The starting design is an 85-residue helical minibinder with this sequence: SPLSEEEYRRELRVRRRLKERYLAIFRRLLERGYISEEAFGSVKLVFIIAEPGSLRERVLKYEFAFRALREYLREVRRAARERAQ

Its target is a bacterial putative polyhydroxyalkanoic acid system protein: MSHIAIHRTHSLPLDQARQAAETLAAQLATRYELSYHWQDDALHFERSGVSGCIELEPGAVRVNVRLGFLLVWQKTWLEQEIHRQMDEVFQQADAV

In silico complex, binder last:
């Protein structure tokens, strides 16, 4: 079982962070054929072979993904893609 | 020497055809009960992860996908042989 864990700070207020999180979830869902739903301040997503969540914290976002054993080699590419999409939807804390 | 863009496109087409052969094999294994729906979902996901990127990156990602699936296929076939005995 492989695991991706990402923790990223941002300067967005909570309502904008929720919007960004849903945009991220929707983009991942389209690309990887996932379904997702909100539970409190977290988006849970899944399909056969992968599951995870996007959790909102004050000034931060946390992404956790569980991958089946077949995806050991692919973990790095999936993680890099998640980072790229997070950069697009969450503004960097030091961005001007 | 580095491949041209057209050579990478050909290499990618070959690998996408090979993908279809692997999917057919694993679908049969699913239908015969040798792998679960969850496992077949992971096989499909391996290839979904390979699609984004430059031609060179995609060819590389397909290479690693095939390595993972060849190893898994060997394991599944061994387990199936043991069940038949």

All structures here are computer models, and all effects on binding are predicted from them rather than measured.

The binder meets the target mainly through helices 2 and 3. On helix 2, L45 sits among target Y32, R47, V50 and L71. Binder S42 and V46 rest on target L70, while binder I48 and I49 lie against target Y32. Binder E38 and G41 hydrogen-bond to target G49 and R47, respectively. In the following loop, P52 touches target R31. On helix 3, K61 and F64 meet target W77, and Y72 meets target L70. Changes are always made in the binder.

Q: Relative to the starting design, would S42T, V46L and A68F be expected to raise or lower binding?

A: Lower it, most likely, and by a lot. On helix 2, T42 keeps target L70 and adds F69, while L46 keeps target L70 and Q74 but loses L71. On helix 3, A68 only grazes the target, whereas F68 presses against target F69 and L71. Binder L45 loses target R47 and L71, and binder E38 loses its hydrogen bond. Three larger side chains may crowd this target loop and displace helix 2. The changes are dropped.

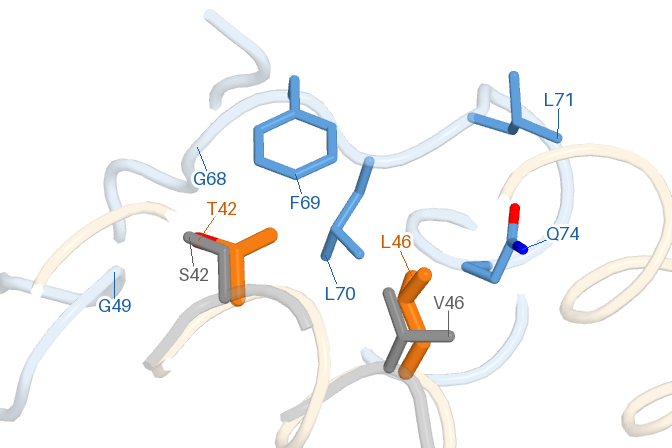
S42T and V46L near target F69, L70, L71 and Q74, with old side chains gray, new ones orange and target residues blue. The close-ups each come from a single predicted structure, whose polar contacts are dashed; the text follows the consensus of the predictions, so the two can differ.

Q: Is the variant with E38T, A39I and V43M a stronger binder?

A: No, it is predicted to bind about as well. All three lie on helix 2. The shorter T38 gives up glutamate's packing against target S48 and its hydrogen bond to the target G49 backbone, which suggests those contacts are dispensable. Positions 39 and 43 merely brush target L70 before and after, so their added hydrophobic bulk finds little to cover. The starting design stays.

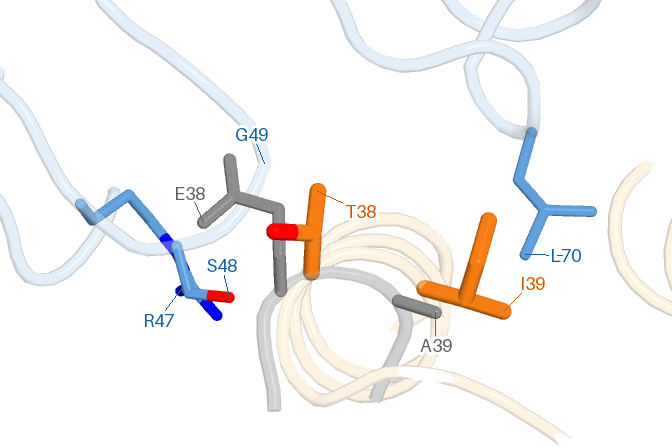
E38T and A39I with target R47, S48, G49 and L70.

Q: Should the combination of P52Q, K61E and A68L be considered a gain-of-binding variant?

A: No, it is predicted to lose binding heavily. Beforehand, loop residue P52 touches target R31, and on helix 3, K61 lies against target W77 while A68 skims target L70 and W73. The variant cannot be placed reliably on the target, so there are no new contacts to explain the loss. The reversed charge at 61 or the extra bulk at 68 could contribute. Nothing is kept.

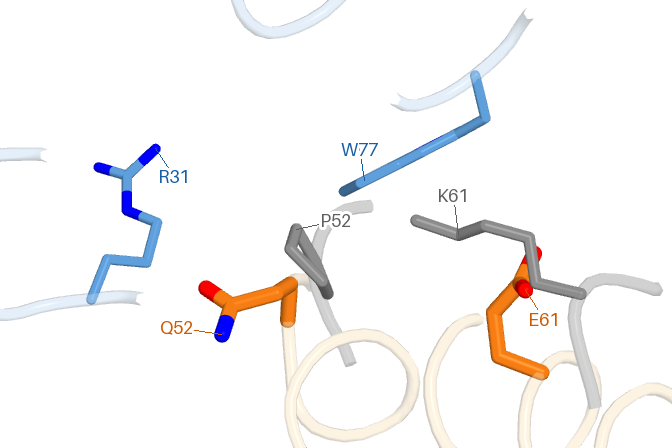
P52Q and K61E beside target R31 and W77.

Q: Do E38Q and L45K reduce binding to the target?

A: Yes, the predicted reduction is large. The model finds no dependable arrangement for this pair of helix 2 changes, and both are discarded. Since E38's contacts with target S48 and G49 appear expendable, suspicion falls on L45K. It puts a long, charged side chain where leucine nestles among target Y32, V50 and L71, next to the positive target R47.

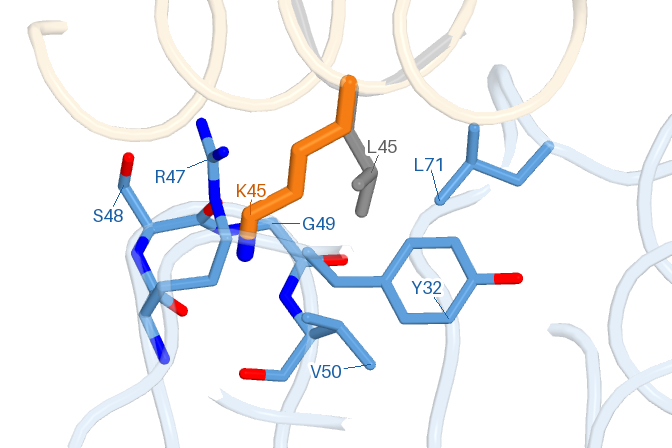
L45K, laid onto the earlier design's pose, among target Y32, R47, V50 and L71.

Q: Would A39T with I49Q be expected to raise or lower binding, relative to the best design so far?

A: Most likely lower it, sharply. Position 39 still only grazes target L70. Farther along helix 2, I49 fits against target Y32, Q74 and W77; Q49 hydrogen-bonds to target Y32 and trades target W77 for L78. Binder V46 also loses target L71. The new bond probably cannot repay the cost of putting a polar amide in place of a hydrocarbon between aromatic rings. Neither change is kept.

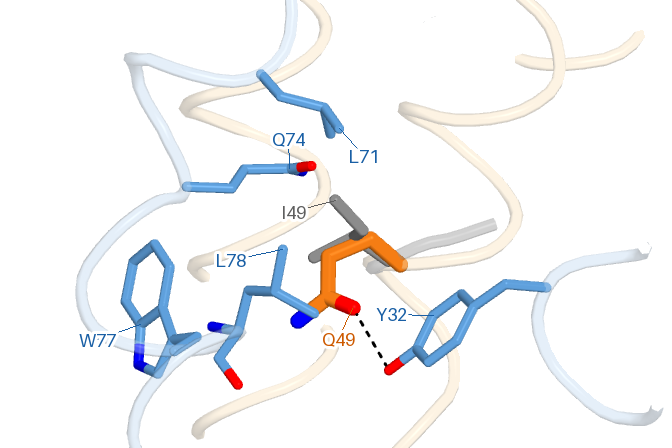
I49Q with target Y32, Q74, W77 and L78.

Q: Is the variant carrying S42H, K61W and Y72K a stronger binder?

A: No, it is predicted to be far weaker. Binder S42 and Y72 originally meet target L70 from separate helices, and K61 meets target W77. The variant has no trustworthy modelled placement, leaving the cause open. Rings at 42 and 61 may be too bulky, and lysine at 72 removes an aromatic face from a hydrophobic patch. All three are dropped.

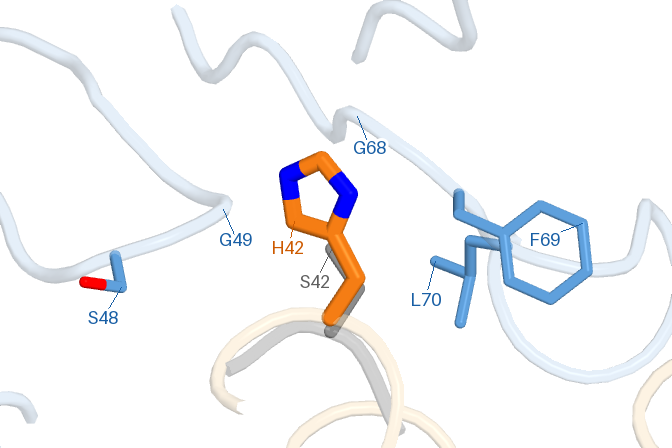
S42H near target S48, G49, F69 and L70.

Q: Do P52E, L60E and F64Q make a gain-of-binding variant?

A: No, the computed effect is neutral. In the loop, P52 simply touches target R31, whereas E52 forms a salt bridge with it and hydrogen-bonds to target Y32 and W77. On helix 3, Q64 gives up phenylalanine's packing against target W73 and W77, and position 60 has no lasting contact either way. Gains in the loop may offset losses on the helix. The starting design remains.

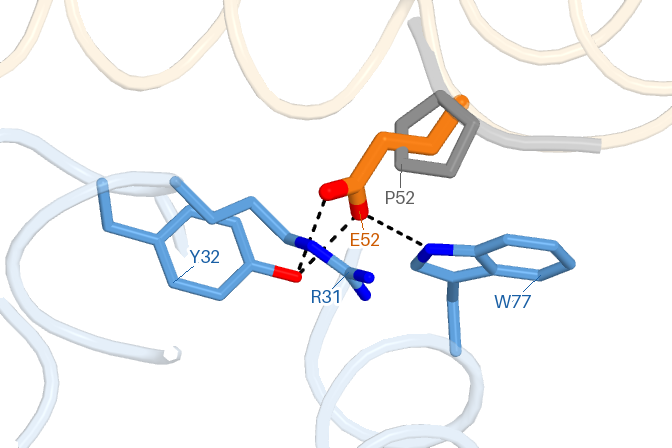
P52E with target R31, Y32 and W77.

Q: Does combining F64I with Y72S reduce binding?

A: Yes, it is predicted to reduce it. Both sit on helix 3. I64 still meets target W73 and W77, as phenylalanine does, but the small S72 scarcely reaches target L70, where tyrosine makes real contact. Losing the ring at 72 is the likelier cause, though the trial does not isolate it. The pair is set aside.

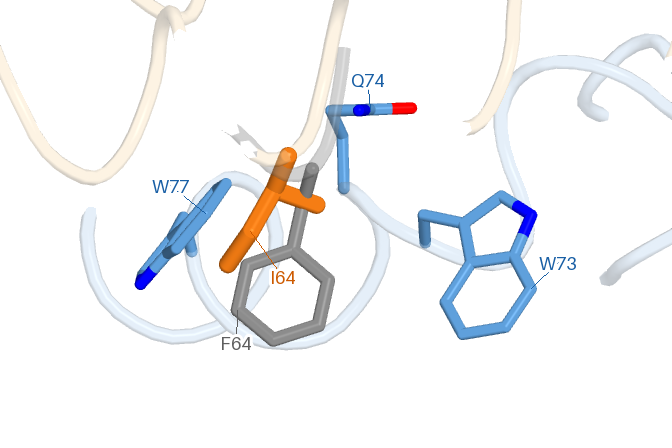
F64I beside target W73, Q74 and W77.

Q: Against the best design so far, would G41T and K61F be expected to raise or lower binding?

A: Lower it greatly, in all likelihood. On helix 2, T41 loses the backbone hydrogen bond that glycine makes to target R47. On helix 3, F61 keeps target W77 and adds Q74. Binder R67 and A68 gain contact with target W73, but binder E38, S42 and V46 lose links to target G49, L70 and L71, respectively. The binder seems to shift toward the target's tryptophans at the expense of helix 2. Neither change is retained.

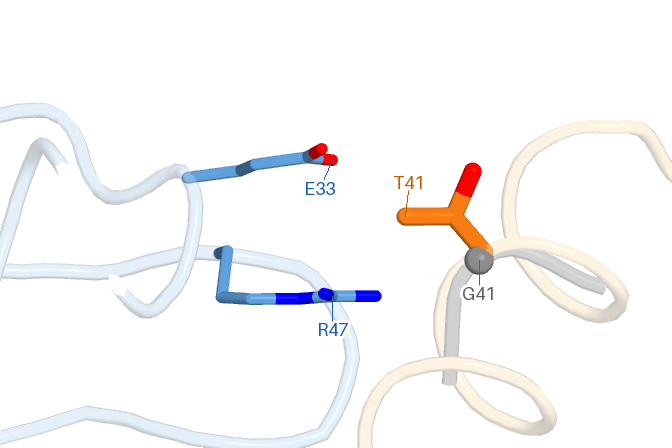
G41T near target E33 and R47, with the old binder laid onto the new pose.

Q: Is the E38L, L60V and A68N variant a stronger binder?

A: No, it is expected to be much weaker. Leucine at 38 cannot reproduce glutamate's side-chain hydrogen bond to target G49. On helix 3, L60 has no steady partner to begin with, and A68 lies just at the edge of target L70 and W73. No reliable complex emerges to explain the result, although this is another loss involving a larger residue at 68. The changes are discarded.

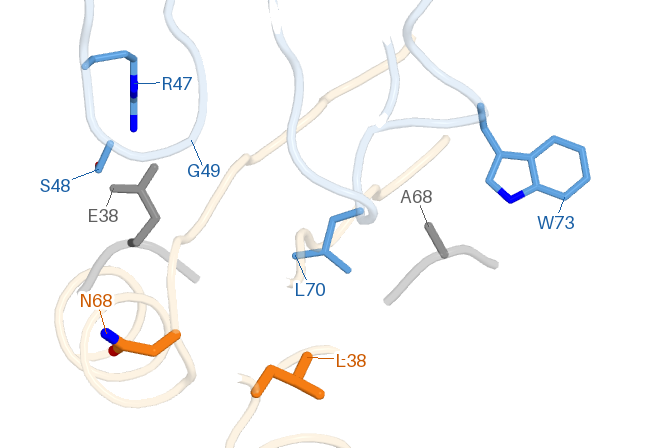
E38L and A68N, laid onto the earlier design's pose, near target S48, G49, L70 and W73.

Q: Should A39F, K44A and I49L together count as a gain-of-binding variant?

A: No, the variant is predicted to lose binding. Along helix 2, F39 makes fuller contact with target L70, and A44 removes a positive charge near target R47. However, L49 exchanges target W77 for L71, binder S42 and Y72 come away from target L70, and binder E38 loses its hydrogen bond. Isoleucine's shape may matter at 49, or F39 may displace its neighbours. The starting design stays.

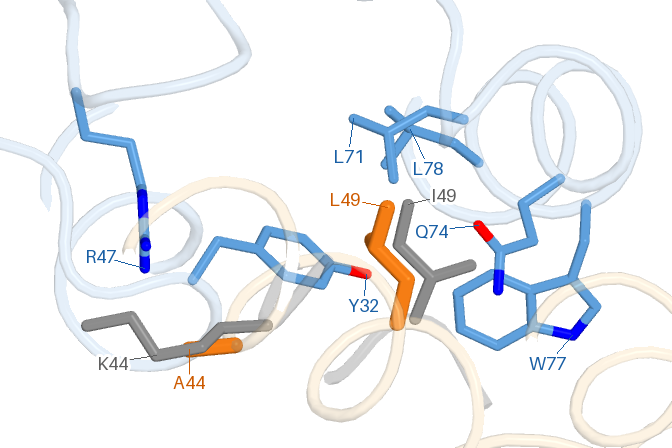
I49L and K44A with target Y32, R47, L71, Q74 and W77.

Q: Do K44E, L45Q and I49T reduce binding to the target?

A: Yes, severely, according to the prediction. On helix 2, E44 replaces a like-charge pairing with a salt bridge to target R47. Q45 hydrogen-bonds to target R47 and the Y32 backbone, but of leucine's packing partners it keeps only target V50. T49 loses target W77, and the hydrogen bonds from binder E38 and G41 disappear. The new polar links apparently cannot replace what is lost. None is carried forward.

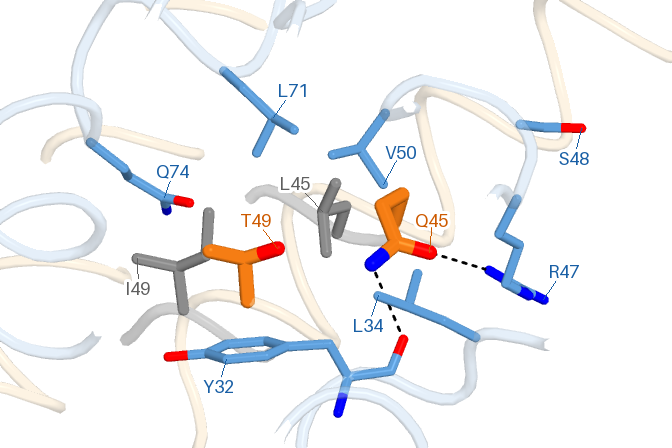
L45Q and I49T among target Y32, R47, V50, L71 and Q74.

Q: Would V46W and L60Y be expected to raise or lower binding, compared with the best design so far?

A: Lower it substantially, most likely. V46 on helix 2 fits against target L70, L71 and Q74, while L60 on helix 3 has no consistent contact. The variant yields no convincing placement. Tryptophan may simply be too large for valine's space, and the pair is dropped.

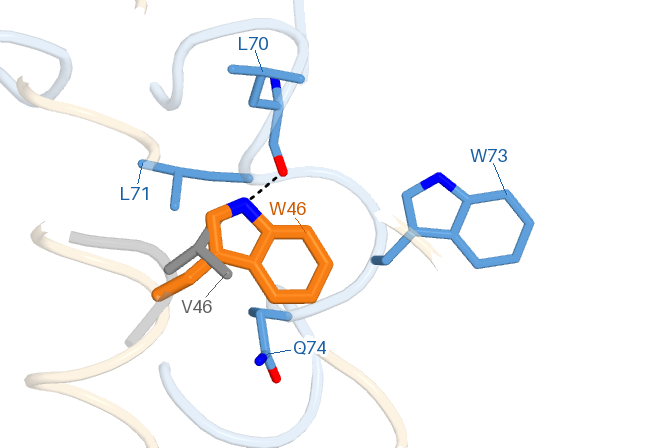
V46W with target L70, L71, W73 and Q74.

Q: Is the variant with S42A and Y72F a stronger binder?

A: Yes, it is predicted to be stronger. Each change removes a hydroxyl beside a hydrophobic target loop. A42 on helix 2 keeps target L70, and F72 on helix 3 now covers target F69 as well as L70. Binder R67 and A68 also settle against target W73. Less polar surfaces probably suit this patch, though the credit cannot be divided. This becomes the best design so far.

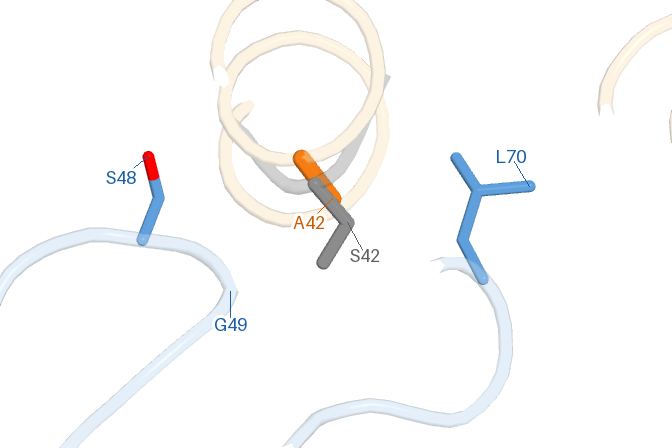
S42A near target S48, G49 and L70.

Q: Added to that design, do L45T and V46N give a gain-of-binding variant?

A: Yes, it gains predicted binding. On helix 2, T45 packs less widely than leucine, retaining target R47 and L71, but hydrogen-bonds to target R47 and the S48 backbone. Where valine only rests on target L70 and L71, N46 keeps the L71 contact and hydrogen-bonds to target Q74 and the L70 backbone. Binder G41 loses its bond, while binder E57 gains target W77. Short polar side chains seem to reach these partners while still fitting, which the longer lysine and glutamine at 45 may not. Both changes are carried forward.

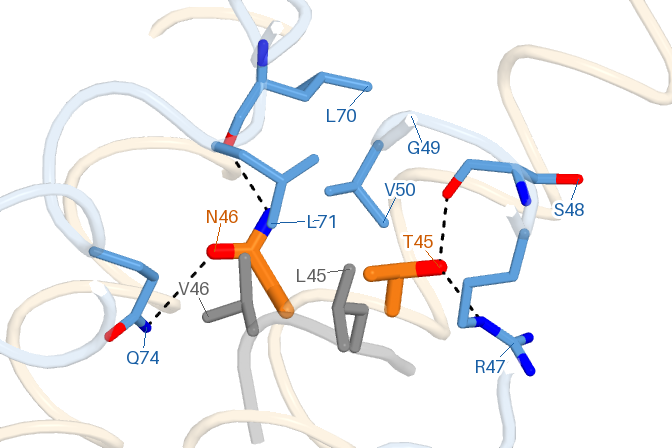
L45T and V46N among target R47, S48, L70, L71 and Q74.

Q: Do N46T, L60K and K61R reduce binding relative to the best design so far?

A: Yes, modelled binding falls. T46 touches target L70 and L71 but lacks asparagine's hydrogen bonds, perhaps because its hydroxyl has less reach. On helix 3, L60 by now rests against target W77, and K60 loses that contact, as does binder E57. R61 stays on target W77 but loses the backbone hydrogen bond to target Q74. Losses on either helix could be responsible, and none of the changes is kept.

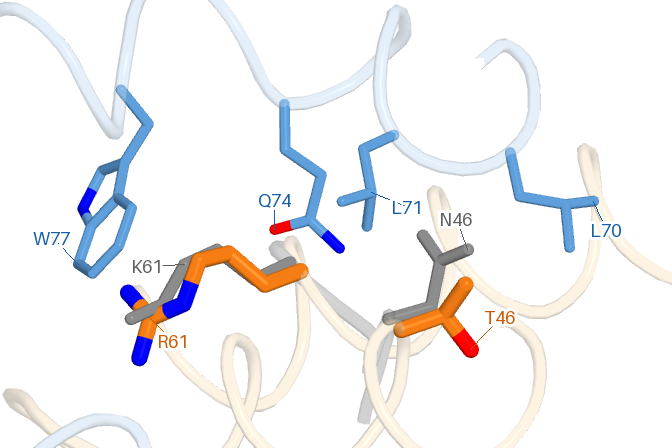
N46T and K61R with target L70, L71, Q74 and W77.

Q: Relative to the best design so far, would A39H, P52V and F64N be expected to raise or lower binding?

A: Raise it, most likely. On helix 2, H39 reaches target F69, where alanine only skims target L70. In the loop, V52 keeps target R31 and adds Y32. On helix 3, N64 gives up target W77 but stays against target W73 and hydrogen-bonds to its backbone; binder E71 also gains a bond to that tryptophan. Broader packing and new hydrogen bonds may both help. All three changes are kept.

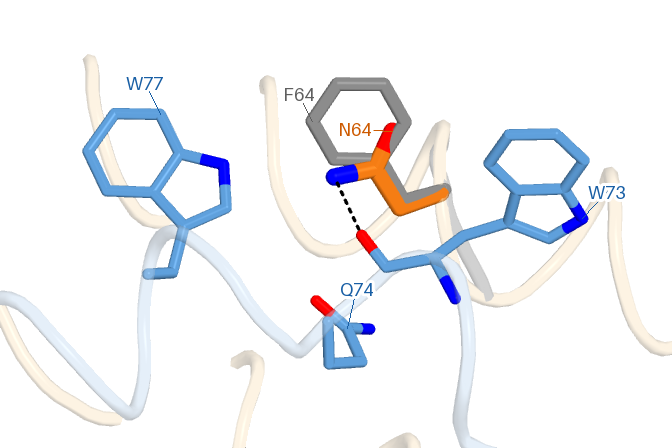
F64N beside target W73, Q74 and W77.

The best design overall carries A39H, S42A, L45T, V46N, P52V, F64N and Y72F. Its interface is modelled with confidence, and it is predicted to bind far better than the start. Its sequence is: SPLSEEEYRRELRVRRRLKERYLAIFRRLLERGYISEEHFGAVKTNFIIAEVGSLRERVLKYENAFRALREFLREVRRAARERAQ

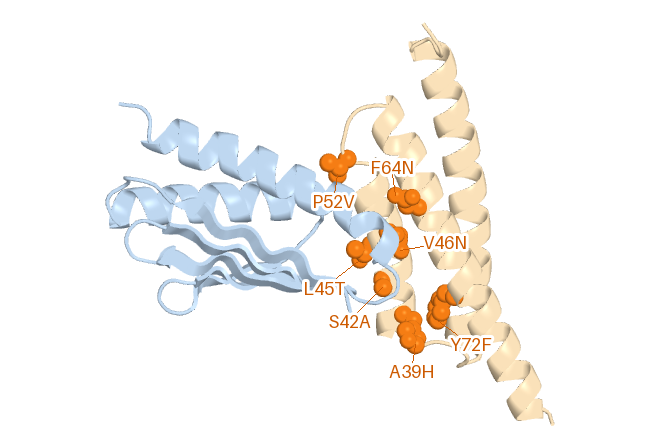
The final complex, with the target pale blue, the binder pale orange and side chains that differ from the start as orange spheres.

Because changes always come in groups, the preferences of single positions are inferences. Around target F69 and L70, the predictions favor a small residue at binder position 42 and an aromatic ring at 72, with alanine and phenylalanine the best pair tried. At the centre they favor the compact T45 and N46, which hydrogen-bond to target R47, Q74 and nearby backbone. Toward target Y32, W73 and W77, they favor keeping binder I49 and K61, supported by hydrophobic V52 and L60 and a short amide at 64.

The predictions argue against added bulk at binder positions 41, 42 and 68, large hydrophobic residues at 46, long polar ones at 45, and polar replacements for I49 or the ring at 72. Extra hydrogen bonds and salt bridges alone do not ensure a predicted gain; they seem to help when the side chain also fits and helix 2 stays seated against the target.